The target is a glyoxalase/fosfomycin resistance/dioxygenase domain-containing protein, and the starting design is a 91-residue minibinder. All structures and binding effects here are computed estimates, which only experiments could confirm.

Target sequence: MLTDSKLVAFAATAMPEQSIDFYSNVLNLNLIADTPFALVFDANGTTLRIQKVETVTVTEYTILGWEVKNIITTARDLANKGVQFKYYANMPQDDLGIWKTPDGTMVAWFNDPDGNTLSVTQISA

Starting binder: GLSPAERAALEAELAALEEERHPARKDQGGIENQFMFMDLTEERKGEGGMSKEDRQAHAELKVKLKKAYQKLKPISDPLTAQINAVKAKLQ

The two are predicted to dock like this:
Amino acid sequence: MLTDSKLVAFAATAMPEQSIDFYSNVLNLNLIADTPFALVFDANGTTLRIQKVETVTVTEYTILGWEVKNIITTARDLANKGVQFKYYANMPQDDLGIWKTPDGTMVAWFNDPDGNTLSVTQISA
Amino acid sequence: GLSPAERAALEAELAALEEERHPARKDQGGIENQFMFMDLTEERKGEGGMSKEDRQAHAELKVKLKKAYQKLKPISDPLTAQINAVKAKLQ
């Protein structure tokens, strides 16, 4: 039933002005709509709807992630736009916040304005 | 029902407990992330797609990380129980 349906991703923001700037200009997603209730973005053919709310409850788990072709280039672009990568104890990370699995997969984590955890990943060859 | 003062006091208690738990939960989250991406790679590549050395390195890292995770549980578990109890009162 759902196999032929498109997925819509949902998130929330209590900081809609900062979220517009972050998702549009830092992540370079296409803003489709800014309504009283939601920000709507196109993320490479996937719709991302960010509901406008009074408070956001955040957790440490990743809510959105992008698989990228070149994480070093992507992480440098994000850093140049002001992204501060998350660092974790027990995780060896380089100066761009990149952790490399023993097999060579590379991952970096960062927050959106509300503190939701996002990631970029380059799967090992 | 809760009076406004009782609700405010419980909300303050909840915020304080969440702040106290946060460093341990952040470290646990980082460990969970490492497991998740090692598992992702193992699943994506399948049995023949990873060398024996890489599979062994994943296994060794998982053992180390599991031990680190277990050291955090005596800190995080009691706070999670207290947080859940306060949330139940705020219902």
């Amino acid at each position: 039933m759902l196999t032929d349906s498109k997925l819509v991703a949902f998130a929330a923001t209590a900081m809609p002005e900062q979220s517009i700037d972050f998702y549009s200009n830092v992540l370079n997603l296409n803003l489709i709509a800014d309504t009283p209730f939601a920000l709507v973005f196109d993320a490479n053919g996937t719709t991302l709807r960010i509901q406008k709310v009074e408070t956001v409850t955040v957790t440490e788990y990743t809510i959105l992630g992008w698989e990228v072709k070149n994480i070093i280039t992507t992480a440098r672009d994000l850093a140049n736009k002001g992204v501060q990568f998350k660092y974790y104890a027990n995780m060896p990370q380089d100066d761009l916040g990149i952790w490399k699995t023993p097999d060579g997969t590379m991952v970096a984590w960062f927050n959106d304005p509300d503190g939701n955890t996002l990631s970029v990943t380059q799967i090992s060859a | 029902g809760l009076s406004p003062a009782e609700r405010a006091a419980l909300e303050a208690e909840l915020a304080a407990l969440e702040e106290e738990r946060h460093p341990a939960r952040k470290d646990q989250g980082g460990i969970e992330n490492q497991f998740m991406f090692m598992d992702l790679t193992e699943e994506r590549k399948g049995e023949g797609g990873m060398s024996k050395e890489d599979r062994q390195a994943h296994a060794e890292l998982k053992v180390k990380l599991k031990k680190a995770y277990q050291k955090l549980k005596p800190i995080s578990d009691p706070l999670t129980a207290q947080i859940n109890a306060v949330k139940a009162k705020l219902q």

The binder's first helix lies across the target's strands and neighbouring loops. Its K26 meets the target's loop around Y88, while Q34 and F37 rest on a largely hydrophobic patch formed by the target's M91, W99, V107 and W109. Further along, the binder's T41 hydrogen-bonds to the target's T105, and its R44 forms a salt bridge with the target's E67. The second helix covers the target's P102–D103 loop. Each candidate mutates the best binder so far, called the parent.

## Candidate 1: positions 22, 30 and 41

Do H22R, G30L and T41N together affect binding? They seem to: predicted binding weakens sharply.

No reliable pose emerges. In the parent, H22 and G30 only graze the target, while T41 touches the target's D103 and hydrogen-bonds to its T105. Asparagine may miss that bond, or leucine may crowd the target's Y88 and M91, but the causes cannot be separated.

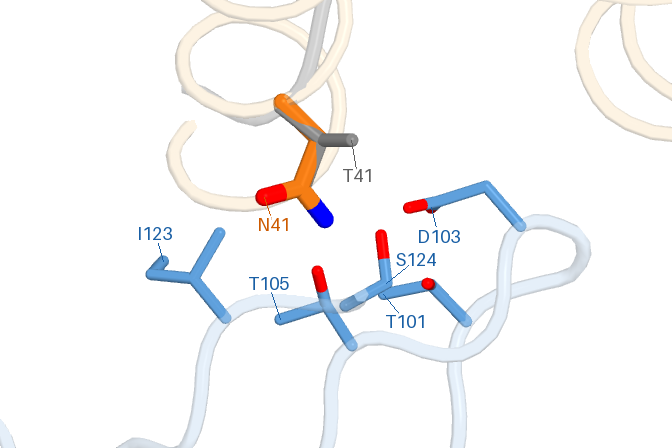
T41N, laid onto the parent's pose near the target's D103 and T105, with the old side chain gray, the new one orange and target residues blue. The close-ups each come from a single predicted structure, whose polar contacts are dashed; only those that persist from model to model count as bonds in the text.

## Candidate 2: positions 25, 61 and 68

With R25A, L61F and A68G, is binding stronger or weaker? Neither; it is predicted to be about equal.

On the second helix, F61 keeps leucine's contact with the target's P102 and also reaches W99. Positions 25 and 68 have little contact to lose. The extra aromatic contact brings no net gain in this combination, and the parent stays.

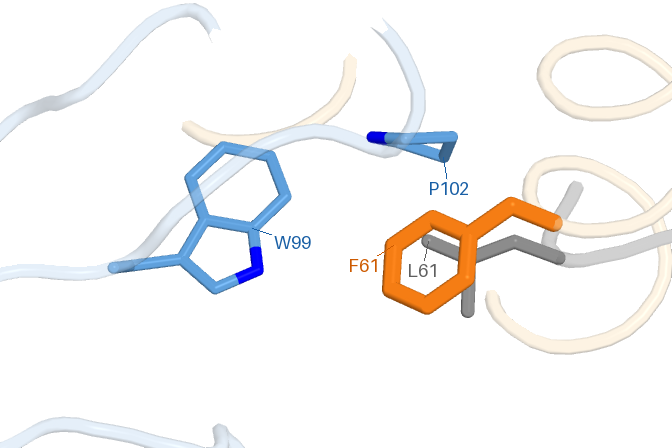
L61F beside the target's W99 and P102.

## Candidate 3: position 27

Does binding get worse or better with D27E? Better, the prediction says.

The first helix's D27 only brushes the target's A89. Glutamate, one carbon longer, lies against Y88 and A89 and hydrogen-bonds to the A89 backbone. Since the charge is unchanged, reach is the likely advantage. The binder's N33 and T41 also gain hydrogen bonds to the target's T62 and D103, though its Q34 loses one to N90. This becomes the parent.

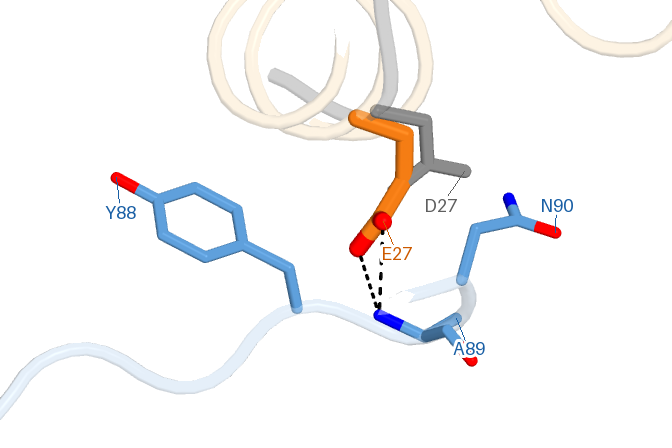
D27E beside the target's Y88, A89 and N90.

## Candidate 4: positions 27 and 61

What would you expect from E27S with L61R? Expect much weaker binding, going by the model.

The complex has no dependable pose. Serine is probably too short for glutamate's contacts with the target's Y88 and A89, and arginine brings a charge where leucine covers the target's nonpolar P102. Either could be responsible.

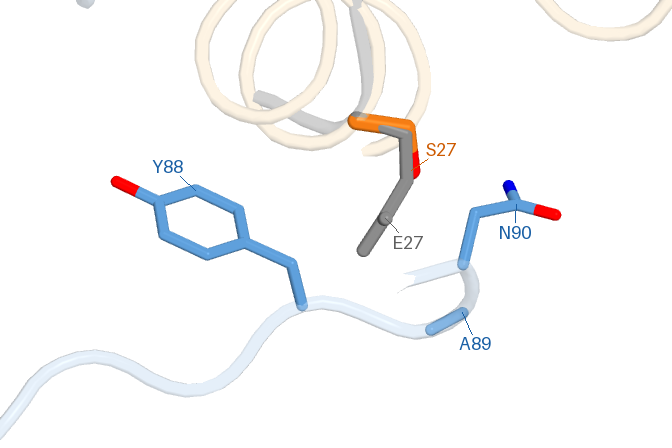
E27S, laid onto the parent's pose near the target's Y88, A89 and N90.

## Candidate 5: position 57

Does A57M affect binding? It appears to: computed binding weakens.

Methionine touches the target's P102 just as alanine does, and the binder's T41 loses its hydrogen bond to the target's D103. The second helix may sit too close to this loop to hold a longer side chain comfortably.

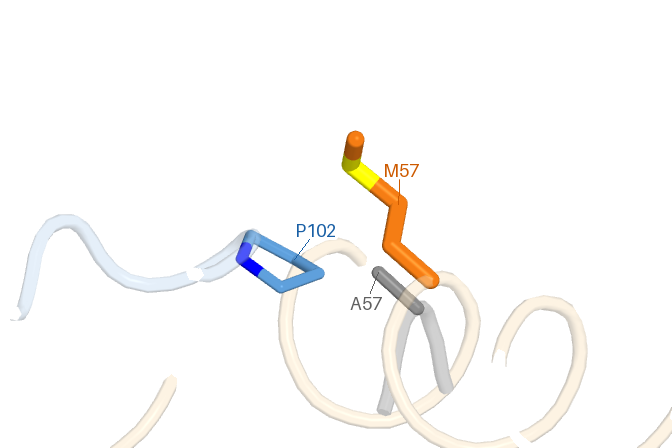
A57M beside the target's P102.

## Candidate 6: position 57 again

Is the A57F variant's binding stronger or weaker? Much weaker, as modelled.

The ring reaches the target's T101 as well as P102, but the first helix's contacts rearrange. The binder's K26 and E27 lose the target's Y88, and F37 leaves W109 while picking up W99 and T105. Together with A57M, this suggests that bulk here pushes the binder out of place.

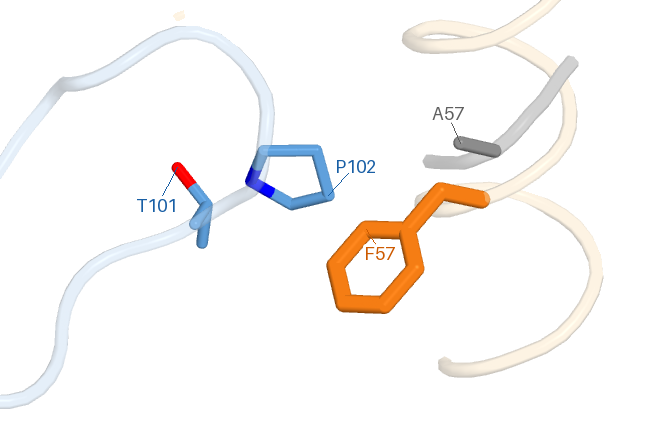
A57F beside the target's T101 and P102.

## Candidate 7: positions 33, 37 and 65

Do N33M, F37H and L65Q make binding worse or better? Far worse, by prediction.

M33 adds contact with the target's Y88 but gives up asparagine's hydrogen bond to T62. H37 keeps phenylalanine's neighbours, the target's V107, W109 and T121, although a polar ring probably suits them less. Q65 gains a bond to the target's N90 backbone, while several contacts around D103 and S124 disappear. No single mutation can be blamed.

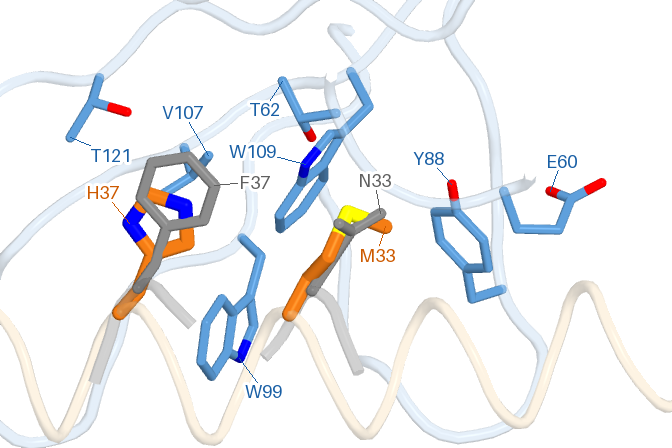
N33M and F37H among the target's T62, Y88, V107, W109 and T121.

## Candidate 8: position 27 again

What should we expect from E27H? Weaker binding is predicted.

Histidine still touches the target's A89 but loses both Y88 and the backbone hydrogen bond. The binder's neighbouring K26 also loses its bond to the target's Y87 backbone. A stiff ring seems to fit this loop less well than flexible glutamate.

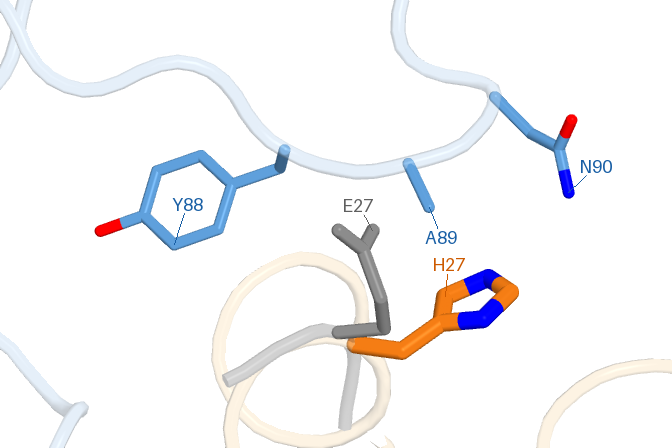
E27H beside the target's Y88, A89 and N90.

## Candidate 9: position 34

Does Q34D change binding? It seems to: modelled binding falls steeply.

In the parent, Q34 lies against the target's M91 and W99; with aspartate, no convincing pose is found. A short, charged side chain would cover this greasy patch poorly and be costly to strip of water.

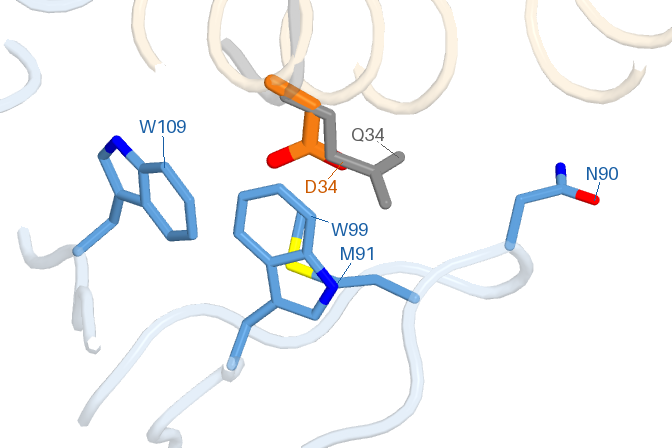
Q34D, laid onto the parent's pose near the target's M91 and W99.

## Candidate 10: positions 25, 31 and 37

Stronger or weaker with R25Q, I31T and F37L? Neither; the computed result is about the same.

Positions 25 and 31 make little or no contact before or after. L37 keeps the target's V107 but trades W109 and T121 for W99, T101 and T105. The patch apparently accepts another hydrophobic side chain, though the parent is retained.

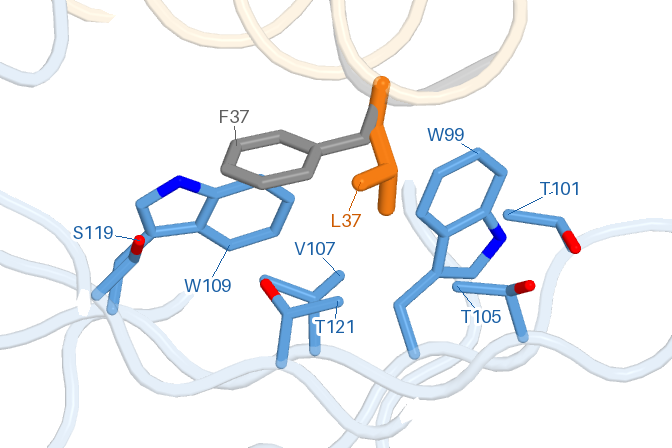
F37L among the target's W99, T101, T105, V107, W109 and T121.

## Candidate 11: positions 40, 44 and 45

Does binding get worse or better with L40H, R44N and K45R? The prediction is much worse.

No trustworthy pose remains. In the parent, L40 grazes the target's I123, R44 pairs with its E67, and K45 hydrogen-bonds to its S124 and A125. Asparagine cannot form that salt bridge, a plausible cost, but the other mutations may contribute.

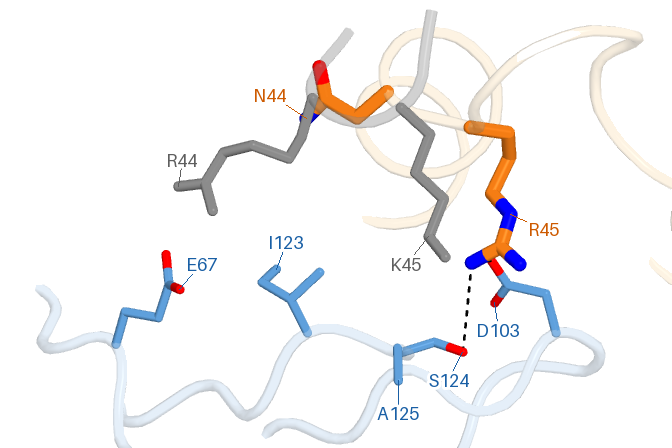
K45R and R44N near the target's E67, I123, S124 and A125.

## Candidate 12: positions 26 and 34

What would you expect from K26Y with Q34M? Expect stronger binding, according to the model.

Y26 keeps lysine's contact with the target's Y88 and the hydrogen bond to the Y87 backbone, while exchanging E60 for K86. M34 meets the target's M91 and W99 as glutamine does, with a nonpolar side chain that should suit them better. The binder's M38 also reaches W99. The pair shares the credit and is carried forward.

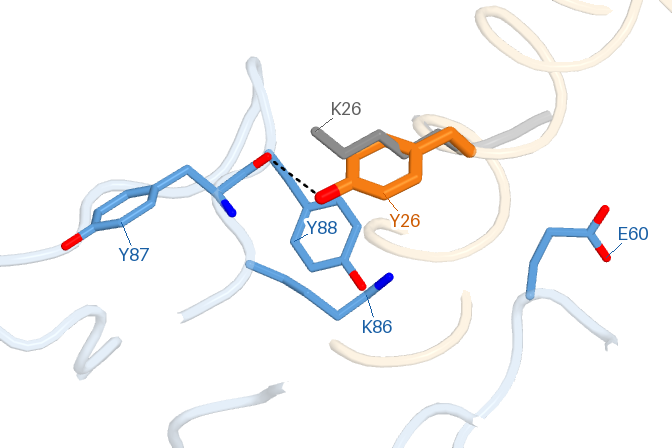
K26Y beside the target's E60, K86, Y87 and Y88.

## Candidate 13: position 44

Does R44E affect binding? It seems to: predicted binding weakens.

The salt bridge to the target's E67 vanishes, and contact with its I123 fades. Reversing the charge puts one acid near another, so the loss probably reflects the missing ion pair and perhaps repulsion.

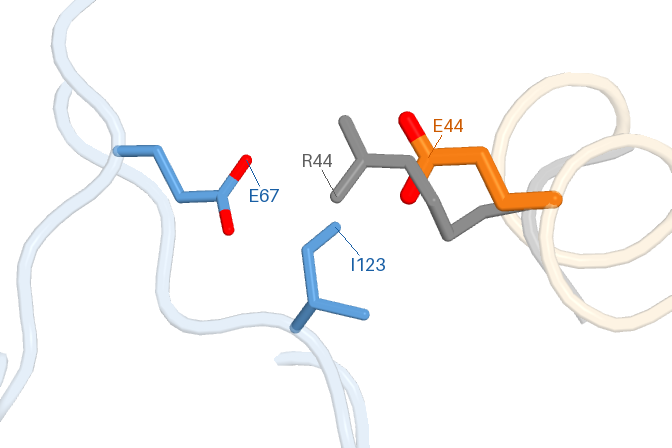
R44E near the target's E67 and I123.

## Candidate 14: positions 37 and 44

Is binding stronger or weaker with F37L and R44L? Weaker, as computed.

L37 shifts toward the target's W99, as in candidate 10. L44 loses the target's E67 and I123, and the binder's T41 loses its bonds to D103 and T105. Because F37L is tolerated in that earlier combination, losing arginine is the likelier cause.

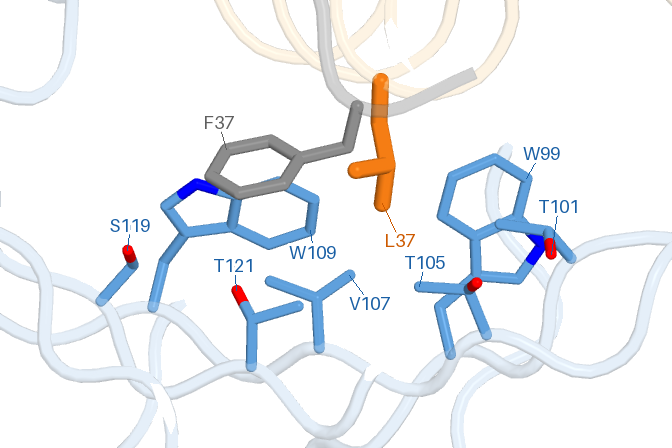
F37L among the target's W99, T101, T105, V107 and W109.

## Candidate 15: positions 25, 27 and 41

Do R25N, E27T and T41S make binding worse or better? Most likely neither, the model suggests.

Position 25 stays peripheral. T27 gives up glutamate's hold on the target's Y88 and A89, while S41 preserves the hydrogen bonds to D103 and T105. The binder's M38 gains contact with the target's T101 and P102, and its L40 with I123. Gains may offset losses, and the parent stands.

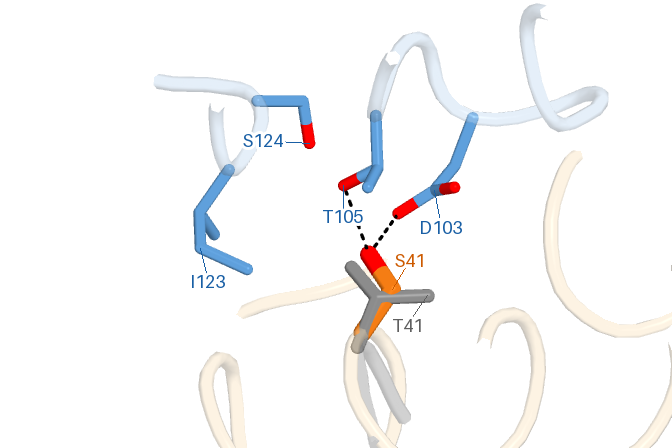
T41S beside the target's D103 and T105.

## Candidate 16: position 26

What would you expect from Y26S? Weaker binding is the prediction.

Serine only skims the target's E60 and Y88, losing the contact with K86 and the bond to the Y87 backbone. Lysine and tyrosine both span this gap, so the position appears to need reach.

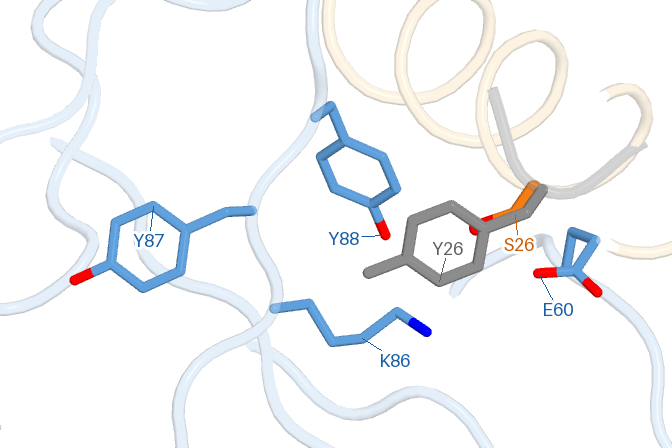
Y26S near the target's E60, K86, Y87 and Y88.

## Candidate 17: positions 36, 41 and 43

Do M36A, T41S and E43A affect binding? They seem to: predicted binding improves.

S41 again keeps threonine's bonds to the target's D103 and T105. The binder's M38 and L40 settle against the target's T101 and I123, and its K45 trades backbone bonds for a salt bridge with D103. Positions 36 and 43 make no lasting contact, so contacts do not explain their role, though alanine favors helices. All three mutations are kept, with none singled out.

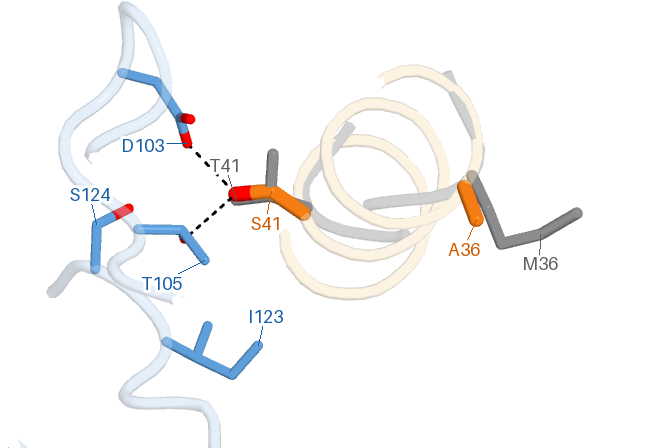
T41S and M36A, shown with the target's D103, T105, I123 and S124.

## What this target wants

The best design is candidate 17, carrying K26Y, D27E, Q34M, M36A, T41S and E43A. Its modelled interface is confident, and it is predicted to bind far better than the start.

Final binder: GLSPAERAALEAELAALEEERHPARYEQGGIENMFAFMDLSEARKGEGGMSKEDRQAHAELKVKLKKAYQKLKPISDPLTAQINAVKAKLQ

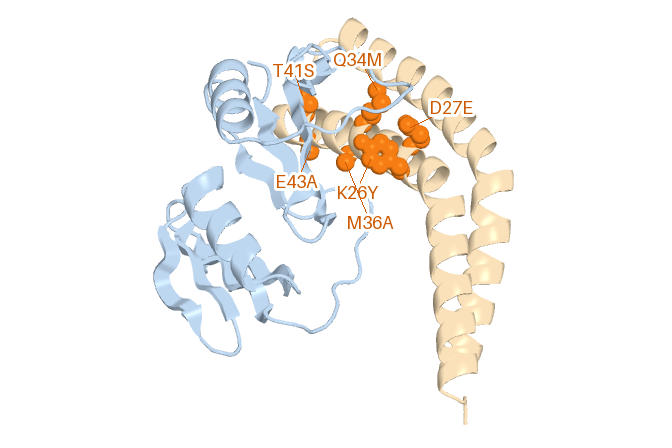
The final complex, with the target pale blue, the binder pale orange and side chains that differ from the start as orange spheres.

The predictions favor long side chains at binder positions 26 and 27, where tyrosine and glutamate lie along the target's K86–A89 loop and bond to its backbone. In the centre, they favor hydrophobic M34, F37 and M38 over the target's M91, W99, V107 and W109, with leucine apparently acceptable at 37 and N33 bonding to the target's T62. Further along, they favor a small hydroxyl residue at 41 for the target's D103 and T105, arginine at 44 for its E67, and K45 beside its D103 and S124. On the second helix, small A57 and nonpolar L61 cover the target's P102.

They argue against serine at 26, histidine at 27, aspartate at 34, bulk at 57 and loss of the positive charge at 44.